Engineer: The design is a 71-residue minibinder against an M67 family metallopeptidase from Emcibacteraceae.

Target: MTLRVPRSCLDQIRAAGQDAYPLEACGLLIGRDGEVMQVVPADNISATPDKAFEVDPQTLIHWQKKLRGTGRCILGSYHSHPDHPAAPSGRDRVRITEDGQLWVILSVTPDGAGEINFFQAQEGDFAPLKVSVF

Starting binder: NKEEENEEFNEEFLEILDKYQIDGEVYDFEEFKKELEELLKKYPGQVAMKQFMPYILKYLKELHEEYKKNQ

This is the structural model for those sequences.
Amino acid sequence: MTLRVPRSCLDQIRAAGQDAYPLEACGLLIGRDGEVMQVVPADNISATPDKAFEVDPQTLIHWQKKLRGTGRCILGSYHSHPDHPAAPSGRDRVRITEDGQLWVILSVTPDGAGEINFFQAQEGDFAPLKVSVF
Amino acid sequence: NKEEENEEFNEEFLEILDKYQIDGEVYDFEEFKKELEELLKKYPGQVAMKQFMPYILKYLKELHEEYKKNQ
């Protein structure tokens, strides 16, 4: 099934990655089954934010509270790879806990944001997702 | 449906969170952790929260330990 993503969400992910360079940006994707409805930035609280990301749990809890009564949920996360491809790293792979998780990866260089690729965790690895931008 | 399931999960998650943070009382953190783990088993379709639960638990454990130090 194709994941529907607003263009404004892609623009926000690009801006977050550019603003955080040379550190990894991260944030949350929020919506419902098959559709991203918004993205929100999160502080990267990793001890090594130039090489890794860890979404601030306060952002996770804040949005769980904010989503009460909306029927929407947190779908997954995005993070940026400064000076590396928009593809899963070895660090990304060791963090896979279950199949079905949505992962979004952005490449960023000093020249700006590059590709954004969407993945779903599958059998200990990442399967590319098709995206329909609207 | 999926929207109802999302809402049910979220209500239960927030209820568990409020139970263990109300009034800053020290609870058995391991029992709190078990409740959250059992919630994830009840809602196997909540795959994003399964990914994030270790980070949430780490943060909550740190808060719990800071609360105990300030008693």
């Amino acid at each position: 099934m194709t994941l529907r993503v607003p263009r404004s969400c892609l623009d926000q992910i690009r801006a977050a990655g550019q603003d955080a360079y040379p550190l990894e940006a991260c944030g949350l994707l929020i919506g419902r089954d098959g559709e991203v409805m918004q993205v929100v930035p999160a502080d990267n609280i990793s001890a090594t934010p130039d090489k890794a990301f860890e979404v601030d749990p306060q952002t996770l809890i804040h949005w769980q509270k904010k989503l009460r009564g909306t029927g929407r949920c947190i779908l997954g996360s995005y993070h940026s790879h400064p000076d590396h491809p928009a593809a899963p790293s070895g660090r990304d792979r060791v963090r896979i806990t279950e199949d079905g998780q949505l992962w979004v990866i952005l490449s960023v260089t000093p020249d700006g944001a590059g590709e954004i690729n969407f993945f779903q965790a599958q059998e200990g690895d990442f399967a590319p997702l098709k995206v329909s931008v609207f | 449906n999926k929207e109802e399931e999302n809402e049910e999960f979220n209500e239960e998650f927030l209820e568990i969170l409020d139970k263990y943070q109300i009034d800053g009382e020290v609870y058995d953190f391991e029992e709190f952790k078990k409740e959250l783990e059992e919630l994830l088993k009840k809602y196997p379709g909540q795959v994003a929260m399964k990914q994030f639960m270790p980070y949430i638990l780490k943060y909550l454990k740190e808060l719990h330990e800071e609360y105990k130090k300030n008693q």

How does it sit?

Analyst: All structures and binding changes here are computed predictions, not observations. The binder's first helix runs along the target's Q64, K65 and the loop from R68 to C73. Its third helix sets F52 among target L28, L60, I74, G76 and S77, and I56 against target L60 and I61. This design is our first incumbent.

Engineer: Binder E11 forms a salt bridge with target R68. What does E11->K do?

Analyst: Predicted binding is essentially unchanged, so the incumbent stays. Lysine makes no lasting contact, which suggests the bridge contributes little.

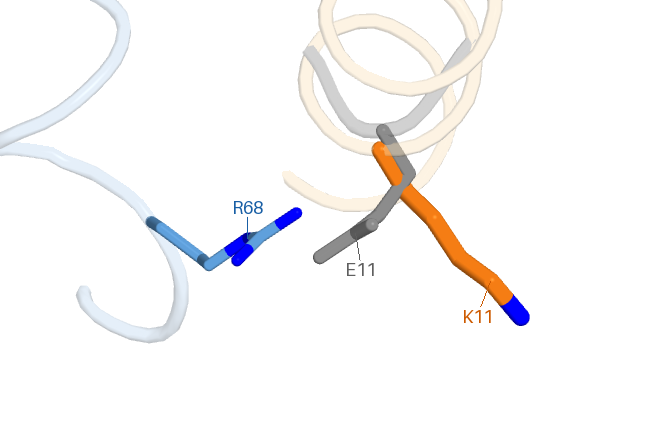
E11->K near target R68, with the old side chain gray, the new one orange and target residues blue. Only one of the repeated predictions is pictured each time, with dashes for its possible hydrogen bonds; a bond that most other predictions lack is treated as absent in the text.

Engineer: And L14->I, where the leucine touches target Q64 and K65?

Analyst: This mutant is predicted to bind better and becomes the incumbent. Isoleucine meets target K65 and R68, while binder N6 gains contact with target G71 and R72, and binder F9 with target Q64. Branching nearer the backbone may seat the helix more snugly.

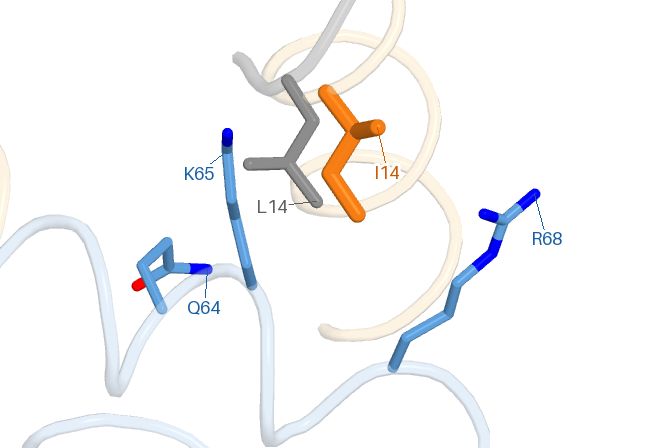
L14->I beside target Q64, K65 and R68.

Engineer: Take N6->R/E25->G/Y27->K. N6 hydrogen-bonds to the backbone of target G71 and touches R72 and C73; the other two are loop residues outside the interface.

Analyst: Predicted binding is reduced. Arginine forms a salt bridge with target D33 but gives up the backbone bond. A poorer fit along the target loop is plausible, though no swap is isolated.

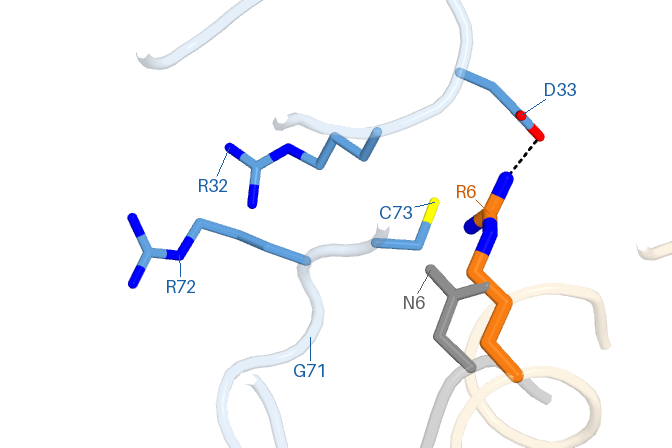
N6->R with target D33, G71, R72 and C73.

Engineer: What about Q21->Y? That loop glutamine has no regular partner on the target.

Analyst: The calculation favors it, and it is carried forward. Tyrosine reaches target I61, and binder L17 now touches target K65. The ring probably extends the cover over a hydrophobic patch.

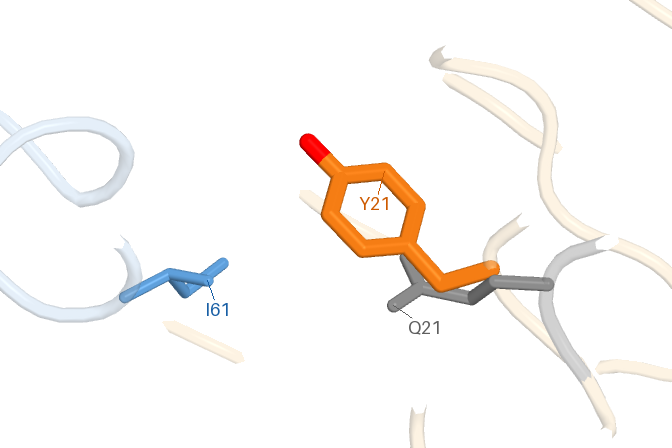
Q21->Y beside target I61.

Engineer: Binder F52 now lies among target L28, L60, I74 and G76. How does F52->L fare?

Analyst: It is a far poorer predicted binder. Of those partners, leucine keeps only L60, so it seems too small to fill the ring's space.

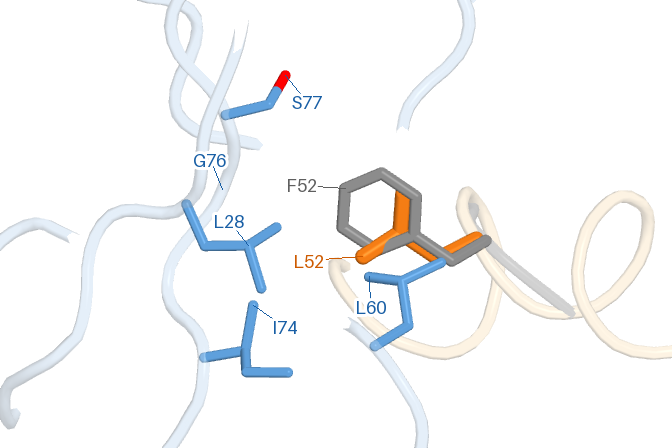
F52->L among target L28, L60, I74, G76 and S77.

Engineer: And Y27->K/E37->K/F52->Y? Only F52 touches the target, in that same pocket.

Analyst: Predicted binding is improved, and all three swaps enter the incumbent. Tyrosine stays against target L60 and G76 and hydrogen-bonds to both the backbone and side chain of target S77. Neither lysine engages the target, so the hydroxyl is a plausible explanation, but its effect cannot be separated from the change in charge.

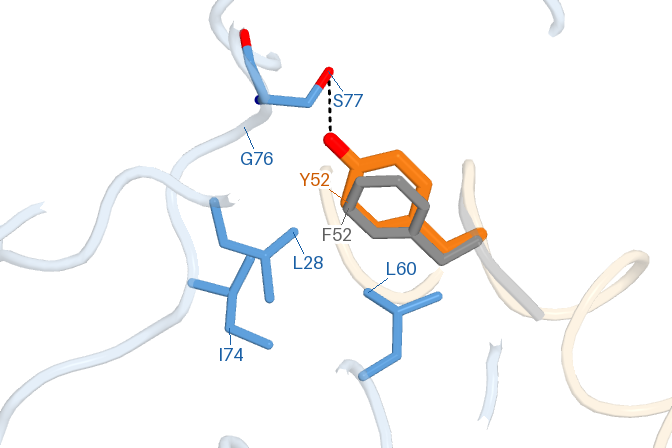
F52->Y among target L28, L60, I74, G76 and S77.

Engineer: Binder F13 rests against target Q64. What happens with F13->P?

Analyst: The swap is predicted to be very harmful, and the binder can no longer be placed reliably. Proline lacks the backbone hydrogen a helix needs, so it may distort the first helix as well as removing the ring.

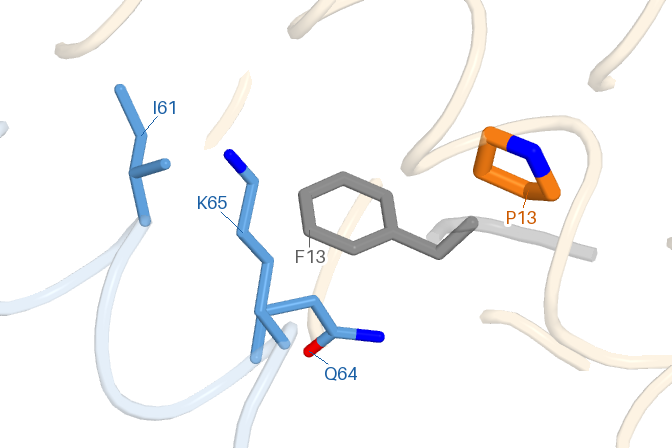
F13->P near target I61, Q64 and K65.

Engineer: And F13->N, at that same contact with target Q64?

Analyst: Predicted binding is greatly reduced. Asparagine hydrogen-bonds to Q64, but that target residue loses its contact with binder F9 and its backbone bond with binder N10. A small polar group apparently cannot replace the ring's broad surface.

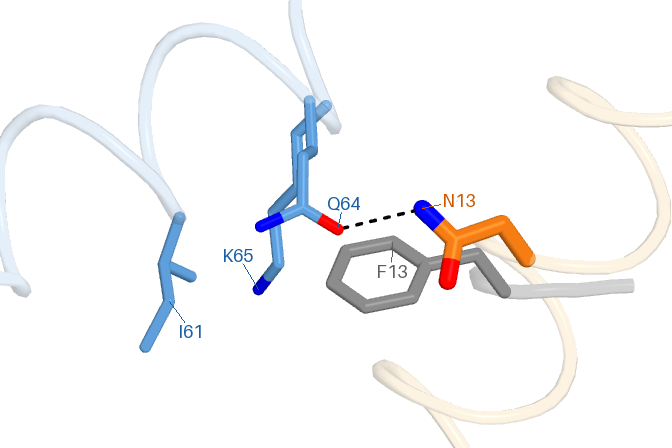
F13->N near target I61, Q64 and K65.

Engineer: What of I56->N? The isoleucine sits against target L60 and I61.

Analyst: It is strongly disfavored by the calculation, which finds no dependable arrangement for the complex. An amide facing those hydrophobic side chains would likely shed water without gaining hydrogen bonds in return.

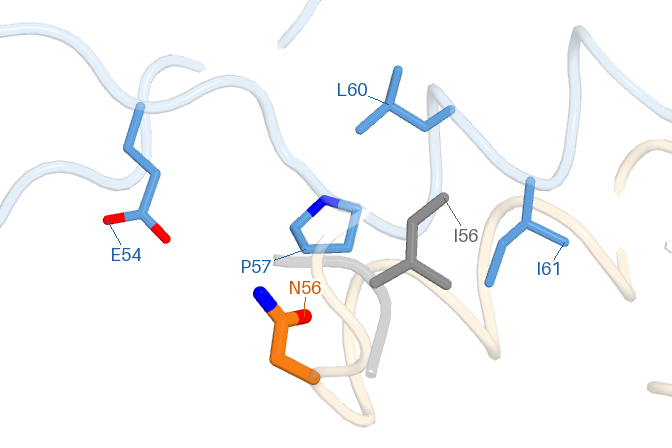
I56->N laid onto the earlier design's pose, near target P57, L60 and I61.

Engineer: Consider E3->H/I14->D/M49->A. On the target, these residues respectively pair with R32, touch K65 and R68, and lean on Q64.

Analyst: That mutant is predicted to bind worse. Histidine keeps a contact with target G71 but loses the salt bridge, and alanine falls out of contact. Aspartate gains bridges to target K65 and R68, which apparently don't offset the combined losses.

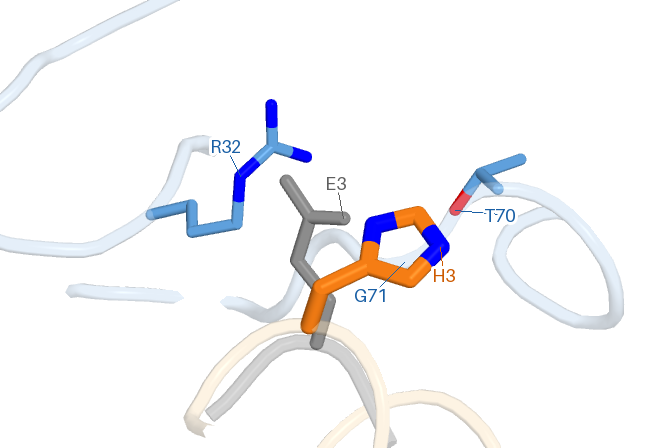
E3->H with target R32, T70 and G71.

Engineer: Binder F9 also touches target Q64. How about F9->L?

Analyst: Predicted binding is sharply reduced, with no trustworthy placement to read contacts from. Leucine is still hydrophobic, so the ring's size or shape probably matters, either at the interface or within the binder's fold.

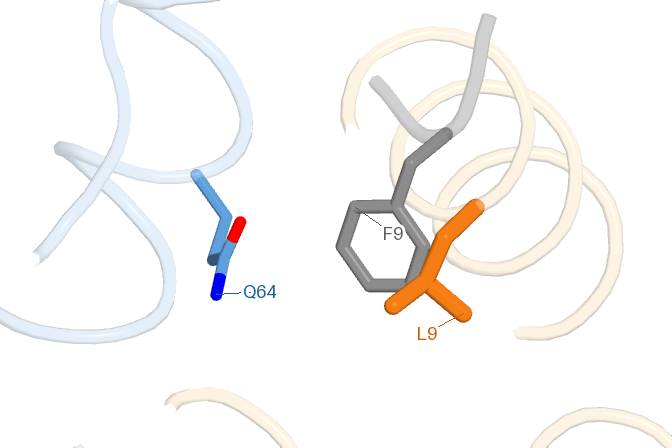
F9->L beside target Q64.

Engineer: And N6->R/I14->L/Y21->I? N6 lies along target G71 to C73, I14 against target K65 and R68, and Y21 against target I61.

Analyst: This is a much poorer predicted binder, and its position on the target is uncertain. It alters two positions where swaps helped earlier, which may contribute, but the blame cannot be divided.

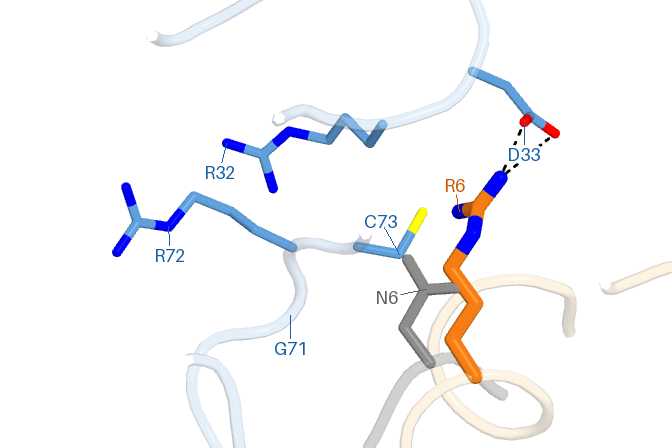
N6->R with target R32, D33 and G71 to C73.

Engineer: What does V47->I do, where valine meets target G100 and Q101?

Analyst: It is predicted to be harmless but no real gain, so valine stays. Isoleucine touches the same residues, suggesting there is room for an extra methyl group but little for it to do.

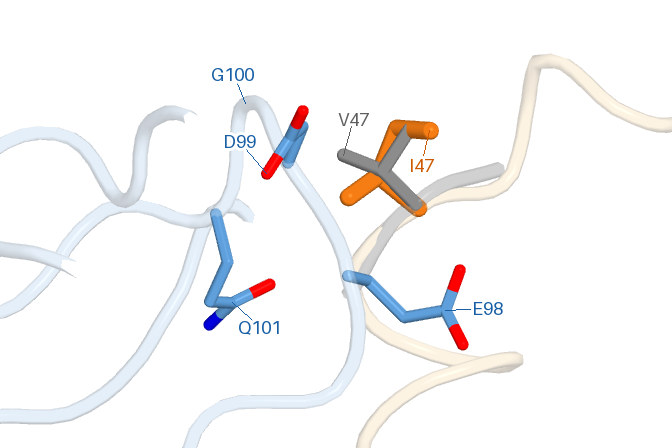
V47->I beside target E98 to Q101.

Engineer: Take N10->T/F13->V/A48->R. N10 bonds to the backbone of target Q64, F13 rests on that residue, and A48 touches target I74 and L75.

Analyst: The calculation strongly disfavors it and yields no credible binding mode. Arginine may crowd the alanine's site, and valine removes a ring that seems important, but neither is tested alone here.

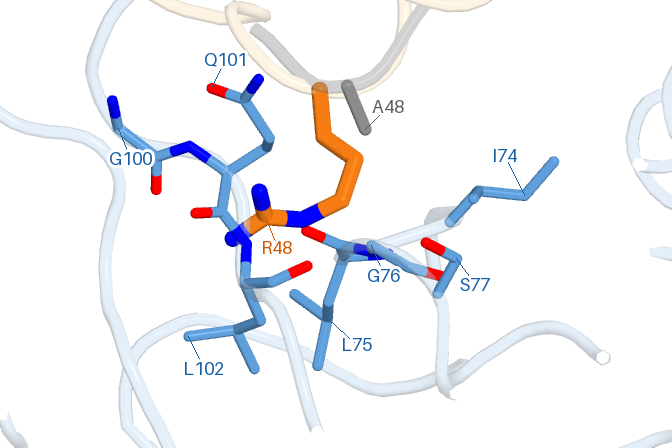
A48->R laid onto the earlier design's pose, near target I74, L75 and Q101.

Engineer: And A48->S alone, against those same target residues, I74 and L75?

Analyst: It is predicted to bind far worse. Serine trades the nonpolar contacts for a hydrogen bond to the backbone of target I74, while binder E3 and N6 lose contacts with target G71. Accommodating the hydroxyl may shift the binder away from that loop.

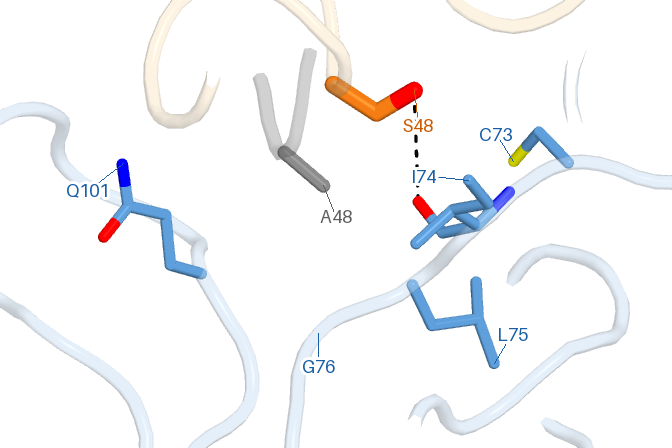
A48->S with target C73 to G76 and Q101.

Engineer: What about K2->R/M49->Q/K50->R? K2 grazes target D33, M49 touches target Q64, and K50 forms a salt bridge with target E98.

Analyst: Together they are predicted to be very harmful. Binder R2 gains a bridge to target D33 and R50 keeps the one to target E98, but glutamine leaves target Q64 and only brushes C73. Both mutants lacking M49 fare worse, hinting that methionine matters, though neither isolates it.

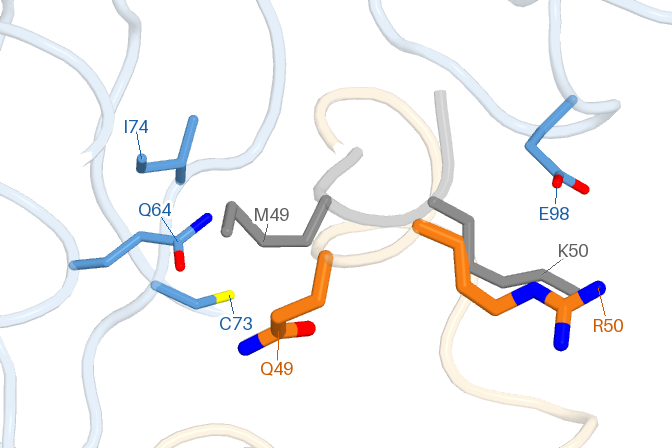
K50->R and M49->Q with target Q64, C73, I74 and E98.

Engineer: And I14->L/Q46->E/Y52->L? I14 meets target K65 and R68, Q46 skims target C73, and Y52 bonds to target S77.

Analyst: Predicted binding is reduced. Binder L14 adds contact with target Q64, E46 has no lasting partner, and L52 retains only target L60. An underfilled pocket is a likely cause, given the earlier leucine there.

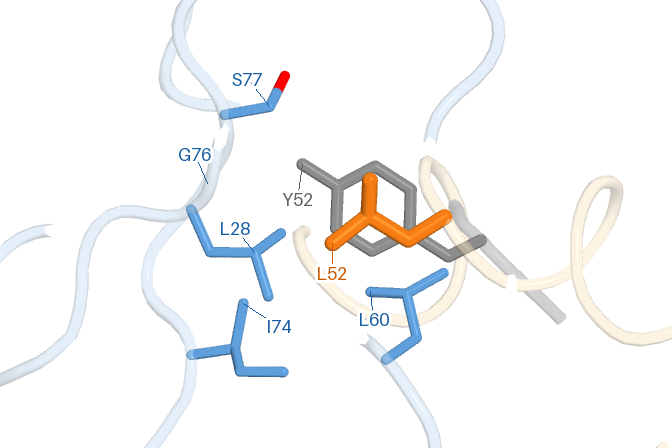
Y52->L among target L28, L60, I74, G76 and S77.

Engineer: What does Y52->L do by itself, replacing the ring that meets target L60, G76 and S77?

Analyst: Predicted binding is greatly reduced. Leucine again touches only target L60, supporting the need for an aromatic ring. The contacts don't explain why the triple mutant suffers less.

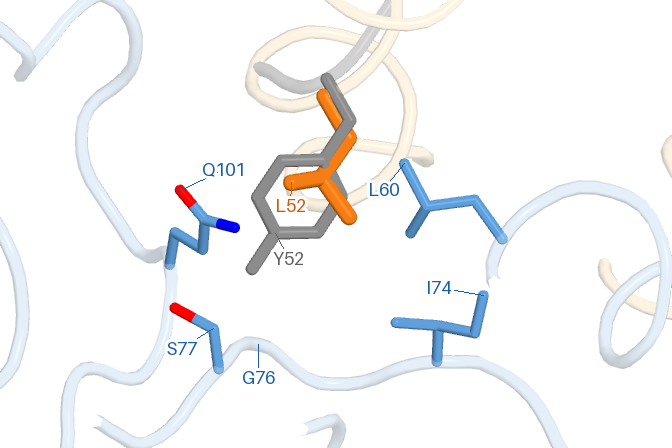
Y52->L with target L60, I74, G76, S77 and Q101.

Engineer: Binder E7 hydrogen-bonds to the backbone of target G69, T70 and G71. How does E7->S compare?

Analyst: Predicted binding is about unchanged, and the incumbent stands. Serine makes only glancing contact with target G71. Those bonds may add little because water can satisfy the loop as well.

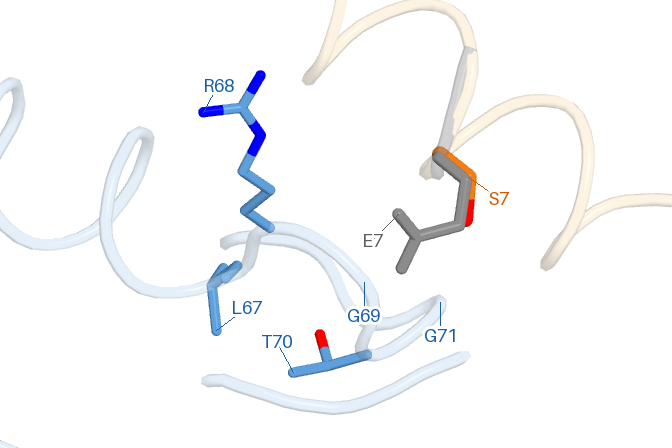
E7->S along target L67 to G71.

Engineer: Which design is best overall?

Analyst: The incumbent carrying L14->I/Q21->Y/Y27->K/E37->K/F52->Y. It is predicted to bind far better than the start, with a confidently modelled interface.

Final binder: NKEEENEEFNEEFIEILDKYYIDGEVKDFEEFKKELKELLKKYPGQVAMKQYMPYILKYLKELHEEYKKNQ

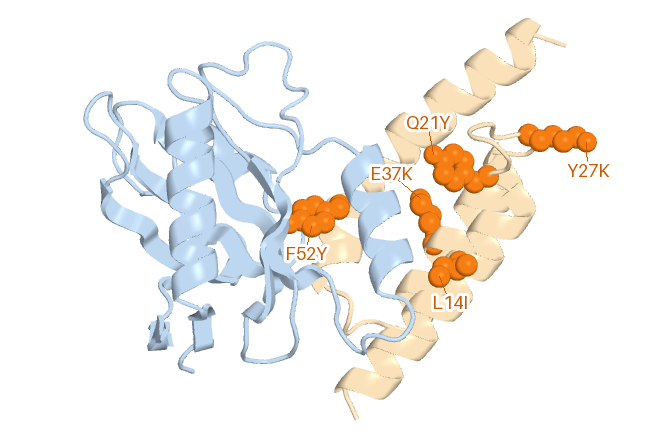
The final complex, with the target pale blue, the binder pale orange and side chains that differ from the start as orange spheres.

Engineer: So what does this target want from a binder?

Analyst: The predictions favor an aromatic ring at binder position 52, where the best design's tyrosine bonds to target S77. Nearby they favor small, nonpolar A48 against target I74 and L75, hydrophobic I56 against target L60 and I61, and Y21 covering target I61. On the first helix, they favor the rings of F9 and F13 at target Q64, and isoleucine over leucine at 14. Binder M49 may be worth keeping too, while positions 7, 11 and 47 tolerate the swaps tried.

They disfavor shrinking the rings at 9, 13 and 52, putting proline at 13, and making 13, 48 or 56 polar. In these models, a new hydrogen bond or salt bridge does not appear to repay the loss of that close nonpolar fit.